The target was a PqqD family protein from Holdemanella, possibly a single domain of it, with this sequence: MKLKDNFITHMSNGEQILVDVSGEFSGLIRNNESAARIVDCLKTETSVSKIVEQLSLEYEASNEELESAVKTVIDKLRSVGAIDE

The starting binder was an antibody Fv, with these heavy and light variable domains: VH: QVQLQQSGPGLVKPSQTLSLTCGISGDSGSSEVAYWNWLRQSPSRGLEWLGRTLSPIDGLNDYAVSMKSRITINPDTSRNQFSLQLNSVTPEDTAVYYCAREIFGDEEIVQGYIDVWGRGTLVTVSS VL: QSVLTQPPSASGTPGQRVTISCSGSSSNIGSYDVNWYQQVPGKPPKLLIYYDNKRPSGVSDRFSGSKSGTSASLAISGLQSEDEADYYCEAADLGGPSLVFGGGTKLTVL

A model of the two together, with the target as the first chain:
């Protein structure tokens, strides 16, 4: 899975903003710092397990907590059509 | 409080380019991300969205499908303004033109709404 | 014509309640929030209601918005002569990067 190329990211005041340059999603996605890190992992082809493995090197949370956070971000992105399966 | 000041010629000849500028002044509050819109209004077409540009993200322009072939919106952050160019105008392009700010609420997935409008500029396309 | 459908006119007497309808489709009102604008003759539009039912600061609580399915409604209670204006609904549309507007409703206070 991967973030679609037409969804671009921008950091503003510690917050990540996503917009769809194709215009098919007519809104704005806001991510805090940890959600932004997950989105950055999705800029290349990846999986939930690969993202959790990477985040376990960076955060003190359990693998179960990381998996839940990763799935939550992915579901948010899927809800606006931002994921390329 | 944000204020929008429109400028540009009120008369344009057919086949020429309509050019308008919107100056942005005042206190924007806490919002740094905004769409800067152009719209127009005429008796025959009502209120019509033309396009927008996203600040502060470079190169993010959205245009109405009907306008894509003729329209350009350019931000000018150094002058705190943005412009409209509409090529190859006809009398059907006669309208009051508005610039407008579109802002976003604080939710994680959020839509915009227009909170500030310019005063409007009547542009007449006639020989 | 306009993508969103509004009645071209509405009327009421002072003190009454008036509603203005806005009919769309699943691609706009069914998927996105509705905003409402008031336009007094000779002036630009002004934000009246956003996110279906929220009032900006300075807008009277006599104005309220609601949405059901693919239709939205603006209600004006305690009608006053100052409410005589054109009213526009607006929403985003899944069919492309666009804001779509209703044709407007001219409200007359009798």
């Amino acid at each position: 899975m991967k973030l679609k190329d037409n969804f671009i990211t921008h950091m503003s005041n510690g917050e990540q903003i996503l917009v769809d340059v194709s215009g098919e999603f007519s809104g704005l996605i806001r991510n805090n710092e940890s959600a932004a890190r997950i989105v950055d992992c999705l800029k290349t082809e990846t999986s939930v397990s690969k993202i959790v493995e990477q985040l376990s090197l960076e955060y003190e949370a359990s693998n179960e907590e990381l998996e839940s956070a990763v799935k939550t971000v992915i579901d948010k992105l899927r809800s606006v059509g931002a994921i390329d399966e | 409080q944000v204020q929008l000041q429109q400028s540009g010629p009120g008369l344009v000849k057919p086949s020429q380019t309509l050019s308008l500028t919107c100056g942005i002044s005042g206190d924007s509050g806490s919002s740094e991300v905004a769409y800067w819109n152009w719209l127009r209004q005429s008796p025959s077409r009502g209120l019509e969205w033309l396009g927008r540009t996203l600040s502060p993200i470079d190169g993010l322009n959205d245009y109405a499908v009907s306008m894509k072939s003729r329209i350009t919106i350019n931000p000018d952050t150094s002058r705190n303004q943005f412009s409209l160019q509409l090529n190859s105008v006809t009398p059907e392009d006669t309208a009051v033109y508005y610039c407008a700010r579109e802002i976003f609420g604080d939710e994680e997935i959020v839509q915009g709404y227009i909170d500030v409008w310019g005063r409007g500029t009547l542009v007449t396309v006639s020989s | 014509q306009s993508v969103l459908t509004q009645p071209p006119s509405a009327s009421g007497t002072p003190g009454q309640r008036v509603t203005i309808s806005c009919s769309g489709s699943s691609s706009n009102i069914g998927s996105y929030d509705v905003n409402w604008y008031q336009q007094v003759p000779g002036k630009p539009p002004k934000l009246l209601i956003y996110y279906d039912n929220k009032r900006p600061s300075g807008v009277s609580d006599r104005f309220s918005g609601s949405k059901s399915g693919t239709s939205a409604s603006l209600a004006i209670s305690g009608l006053q002569s100052e409410d005589e204006a054109d009213y526009y609904c607006e929403a985003a549309d899944l069919g492309g990067p666009s804001l779509v507007f209703g044709g407007g409703t001219k409200l007359t206070v009798l």

Binder residues carry the prefix H: or L: for the heavy or light chain, and target residues carry none. Numbering is sequential along each chain and follows no antibody scheme. All structures and changes in binding came from computation, and none was measured.

The site spanned strand residues I8, H10, I17, V19 and L28 to R30, loop residues V21 and G23 to G27, and helical residues K76, S79 and V80. In the starting model, CDR-H3 paired backbone to backbone with the target, H:E108 with R30 and H:V110 with L28. H:E108 also formed a salt bridge with K76, and H:I109 rested against F25, K76 and V80. CDR-H1 and CDR-H2 covered H10, I17, V19 and V21, while CDR-L1 reached S26. Each variant was built on the best design so far, called the current lead, and compared with it.

The first swap, L:P97N, replaced a CDR-L3 proline that had no lasting contact with the target. Its predicted effect was essentially to leave binding as it was, and the starting design remained the lead. The asparagine found no partner either, which suggested that neither the rigid ring nor the polar amide mattered much here.

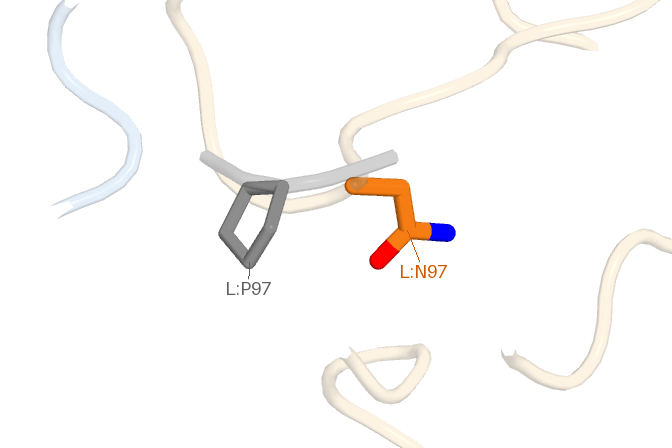
Close-up of L:P97N, with no target residue near enough to draw; throughout the close-ups, old side chains are gray, new ones orange and target residues blue. These views use one predicted model apiece and draw its polar contacts as dashes; the description keeps to bonds found in a majority of the models.

The neighboring swap, L:G96Q, added a side chain where glycine had made no steady contact. Given this swap, the binder was expected to bind no differently, and it was not kept. The glutamine only grazed G23, which had no side chain to offer it.

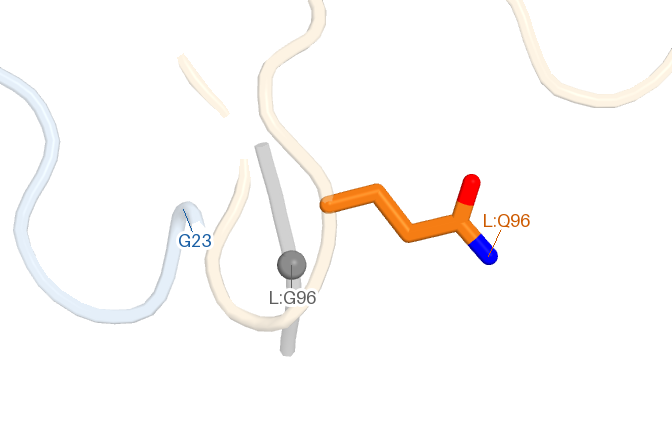
Close-up of L:G96Q with target residue G23.

In CDR-H1, H:E32Y replaced a glutamate that hydrogen-bonded to S12. Following the swap, the modelled complex was about equally stable, so the lead stood. The tyrosine brushed S12 and N13, and H:S31 gained a backbone hydrogen bond to N13. One peripheral polar contact may simply have compensated for another.

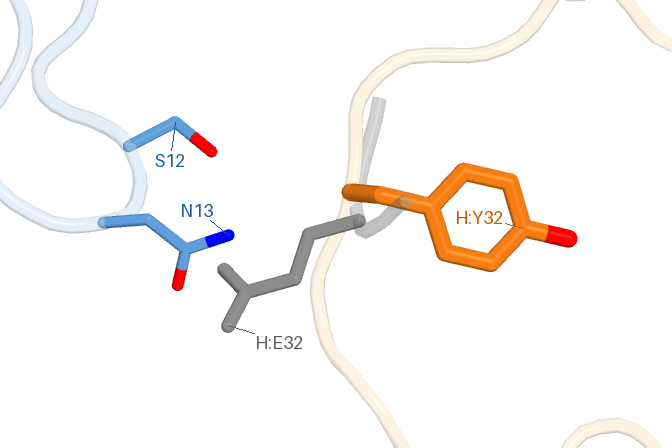
Close-up of H:E32Y with target residues S12 and N13.

H:L54V shortened a CDR-H2 leucine that lay against V19. The variant underperformed the current lead in predicted binding and was discarded. Valine, one carbon shorter, no longer held contact with the target, although H:S31 gained a backbone hydrogen bond to S12. Hydrophobic character alone was apparently insufficient without the length to reach V19.

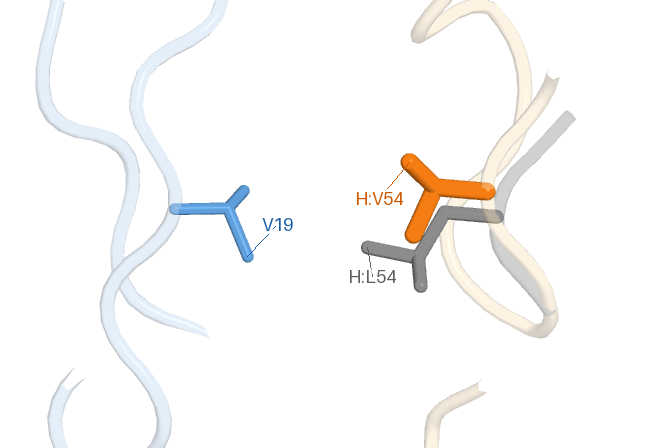
Close-up of H:L54V with target residue V19.

H:V110T altered the CDR-H3 valine that both paired with the backbone of L28 and packed against that residue. What the swap did, in the prediction, was boost binding, and the variant became the current lead. Threonine retained the same interactions, so the contacts did not explain the gain. It shares valine's branched, strand-favoring shape, and its hydroxyl may have better suited a partly exposed strand edge.

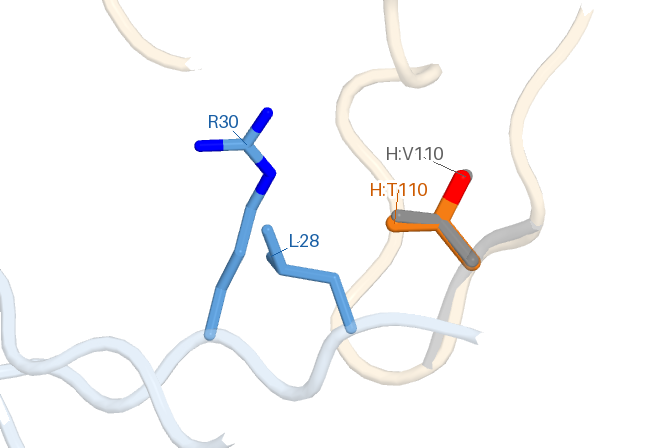
Close-up of H:V110T with target residues L28 and R30.

The next variant combined H:P56N, H:L60Y, H:T110L and L:D93T. The old heavy-chain residues had rested on H10, V21 and L28, respectively, while L:D93 had no regular partner. With these swaps, the binder was expected to bind far worse, and the lead was retained. The complex could not be modelled reliably, so no new contacts could be read. Reshaping CDR-H2 and the paired stretch of CDR-H3 together may have been too disruptive, but no single swap could be blamed.

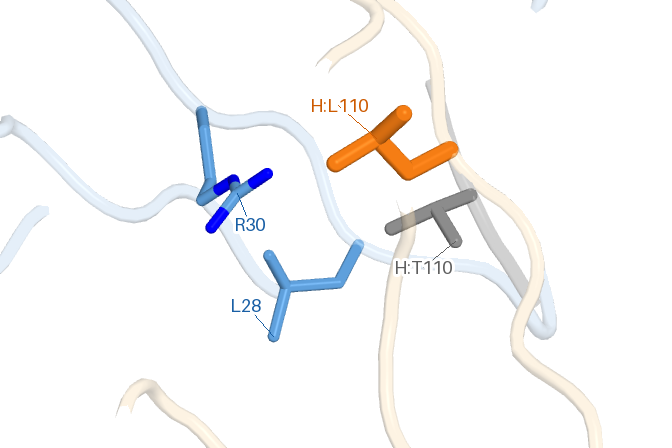
Close-up of H:T110L with target residues L28 and R30.

H:Q111F placed an aromatic ring where glutamine had only skimmed S26 and G27. The resulting complex was predicted to be more stable, and this variant took over as the current lead. The phenylalanine packed against F25 and G27, and L:P97 now met G23, although L:Y32 lost its hydrogen bond to the S26 backbone. Glycine leaves the backbone exposed, so G27 probably offered a flat surface for the ring, with F25 adding nonpolar contact alongside.

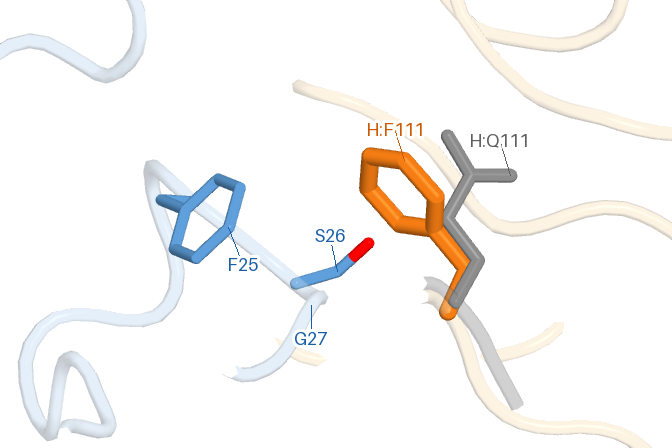
Close-up of H:Q111F with target residues F25, S26 and G27.

L:P97N was then tried on this new background, where the proline lay against G23. The variant roughly matched the current lead in computed binding and was not adopted. Asparagine gave up the G23 contact at no evident cost, implying that it had contributed little.

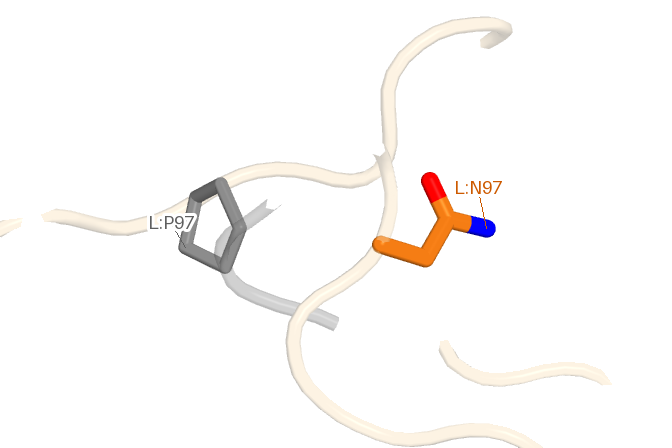
Close-up of L:P97N on the lead carrying H:F111, with no target residue near enough to draw.

Another variant joined H:W36Y, H:T110A, H:F111Q and L:G96V. H:W36 had no sustained target contact, H:T110 engaged L28, H:F111 covered F25 and G27, and L:G96 grazed G23. Together the swaps reduced predicted binding, and all were dropped. Alanine kept the backbone pairing with L28 but lost the packing, and glutamine again only skimmed S26 and G27. H:Y36 stayed clear of the target, and L:V96 hardly met G23. Elsewhere, H:P56 left H10, H:F104 reached G27, and L:Y32 recovered its bond to the S26 backbone. Undoing H:Q111F probably accounted for some of the loss, given its earlier effect alone, but the other swaps may have contributed.

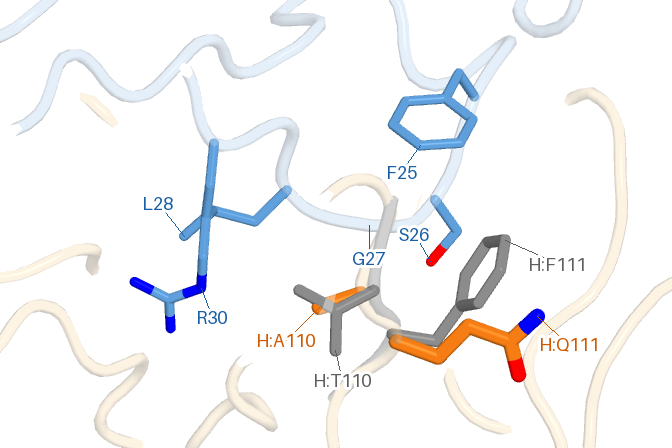
Close-up of H:T110A and H:F111Q with target residues F25 through L28 and R30.

H:E32S, H:E107G, L:Y32N and L:P97N were introduced together. By then H:E32 only brushed S12 and N13, and H:E107 only brushed R30, while L:Y32 rested on S26 and L:P97 on G23. Given these swaps, the binder was expected to bind better, and it became the current lead. L:N32 hydrogen-bonded to S26, H:G107 stayed marginally in touch with R30, and neither H:S32 nor L:N97 held a target contact. A small amide may have suited the polar S26 better than a bulky ring, and shedding poorly engaged carboxylates may have eased the cost of displacing water. Credit could not be assigned, although L:P97N alone had made little difference.

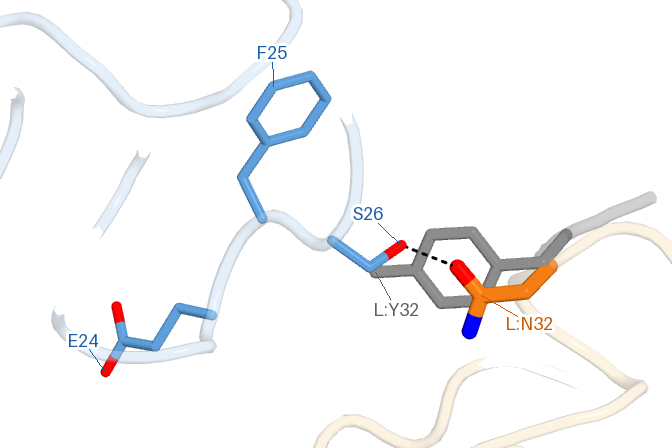
Close-up of L:Y32N with target residues E24, F25 and S26.

The following variant carried H:L54D, H:P56K, H:D106N and H:F111W. The original residues had lain against V19, against H10, at the fringe of R30 and across F25 to G27, respectively. After these swaps, the computed complex was far less stable, and the lead was unchanged. No trustworthy binding arrangement emerged. A carboxylate beside the nonpolar V19 was a plausible liability, as were lysine in place of a loop-constraining proline and the bulk of tryptophan, but their effects could not be separated.

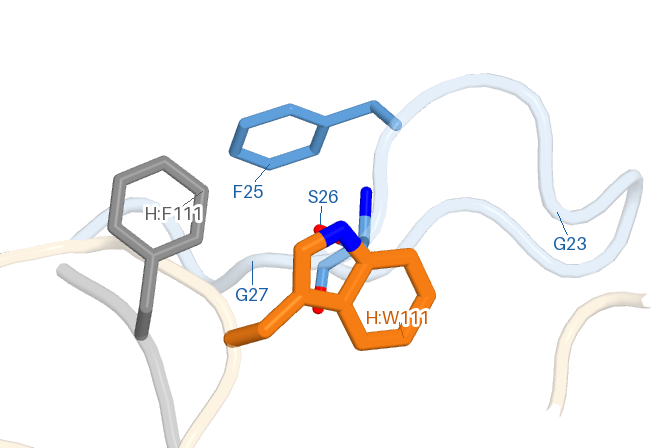
Close-up of H:F111W, laid onto the lead's pose, with target residues G23, F25, S26 and G27.

H:L54H, H:F104L, H:G105S and H:T110V made up another combination. H:L54 had contacted V19, H:F104 and H:T110 had both packed against L28, and H:G105 had formed a backbone hydrogen bond to R30. This variant fell far short of the current lead in predicted binding and was set aside. Its placement on the target was too uncertain to interpret. Valine at H:110 had supported a complex in the starting design, so that reversal alone seemed unlikely to explain so large a loss.

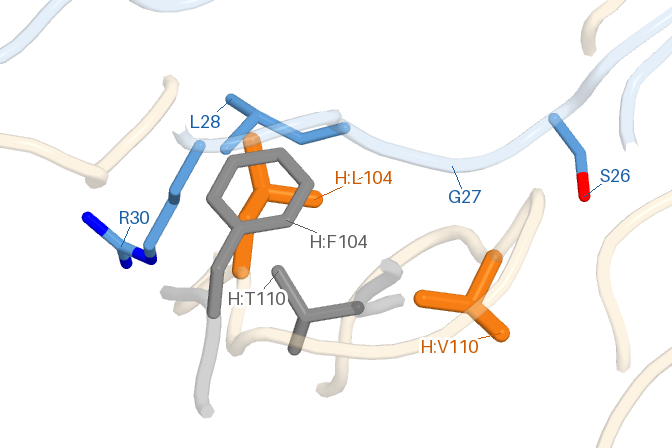
Close-up of H:T110V and H:F104L, laid onto the lead's pose, with target residues S26, G27, L28 and R30.

H:S55A removed the hydroxyl from a CDR-H2 serine with no persistent target contact. The swap left predicted binding basically unchanged and was not carried forward. Alanine also stayed off the target, so the hydroxyl appeared dispensable despite lying between the contact residues H:L54 and H:P56.

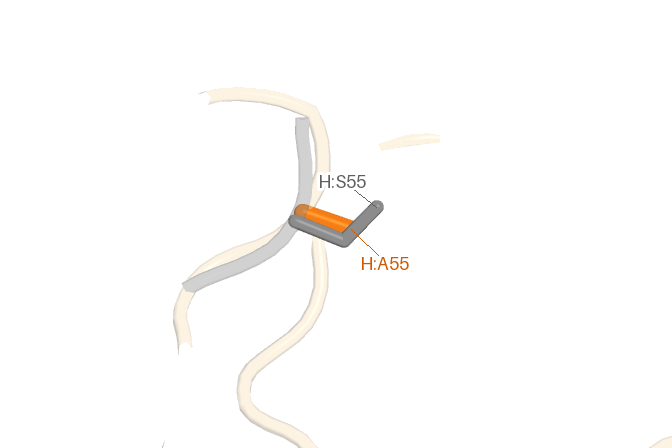
Close-up of H:S55A, with no target residue near enough to draw.

H:I103S exchanged a CDR-H3 isoleucine, likewise without a steady partner, for a small polar residue. With it, the binder was expected to bind about as before, and the lead was kept. Serine made no lasting contact either, suggesting that the loop did not depend on hydrophobic bulk here.

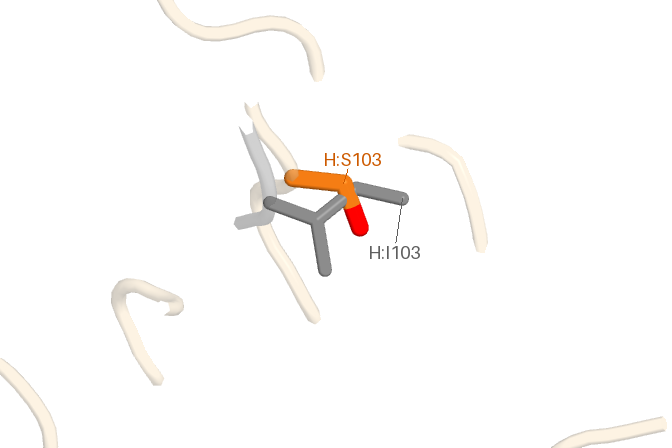
Close-up of H:I103S, with no target residue near enough to draw.

A further variant brought together H:I57T, H:G105E, H:T110L and H:F111L. The outgoing residues had engaged H10, R30, L28 and the F25 to G27 stretch, respectively. The complex was predicted to be far less stable, and the swaps were rejected. Again there was no dependable model of the bound state. Glycine permits backbone angles that glutamate disfavors, and leucine offers neither threonine's strand preference nor phenylalanine's flat face, so several causes were possible.

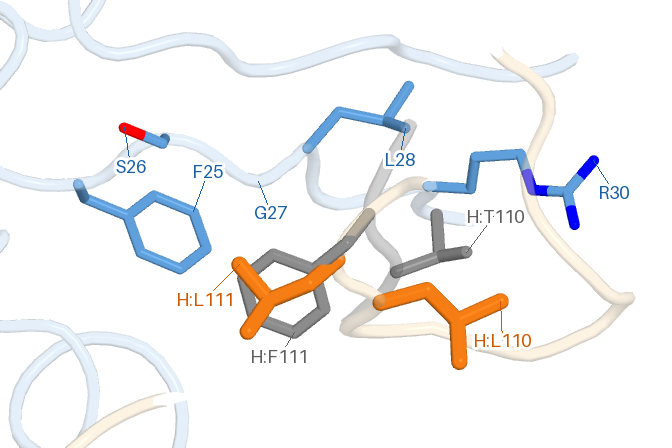
Close-up of H:T110L and H:F111L with target residues F25 through L28 and R30.

The best design overall carried H:E32S, H:E107G, H:V110T, H:Q111F, L:Y32N and L:P97N. Its predicted binding was far better than that of the start, and its confidently modelled interface also included L:L94 against E24. Its sequences were: VH: QVQLQQSGPGLVKPSQTLSLTCGISGDSGSSSVAYWNWLRQSPSRGLEWLGRTLSPIDGLNDYAVSMKSRITINPDTSRNQFSLQLNSVTPEDTAVYYCAREIFGDGEITFGYIDVWGRGTLVTVSS VL: QSVLTQPPSASGTPGQRVTISCSGSSSNIGSNDVNWYQQVPGKPPKLLIYYDNKRPSGVSDRFSGSKSGTSASLAISGLQSEDEADYYCEAADLGGNSLVFGGGTKLTVL

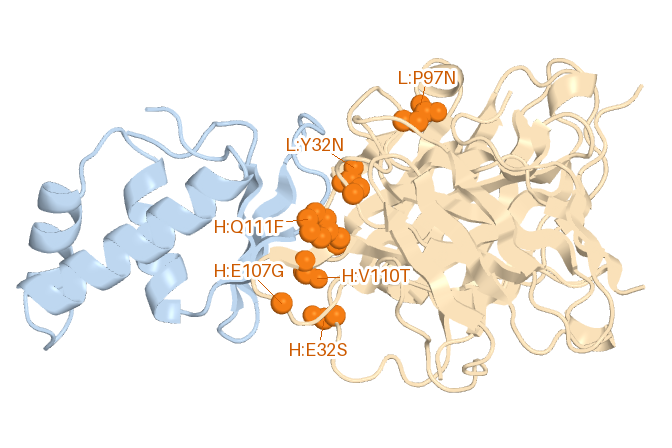
The whole final complex, with the target pale blue, the binder pale orange and side chains that differ from the start as orange spheres.

Taken together, the predictions favored a CDR-H3 paired with the backbone of L28 and R30, with threonine at H:110 and phenylalanine at H:111 lying over F25 and G27. They also favored leucine at H:54, long enough to reach V19. These preferences rested on single swaps, whereas asparagine at L:32, bonded to S26, was supported only as part of a combination.

The best model also retained the H:E108 salt bridge to K76, the H:G105 backbone bond to R30, and nonpolar packing by H:I109 on F25 and V80, H:F104 on L28, H:V33 on I17, H:P56 and H:I57 on H10, and H:L60 on V21. None of these was tested alone. Single swaps at H:32, H:55, H:103, L:96 and L:97 made little predicted difference. The predictions argued against shortening H:54, giving up the ring at H:111, or changing the contact residues of CDR-H2 and CDR-H3 at the same time.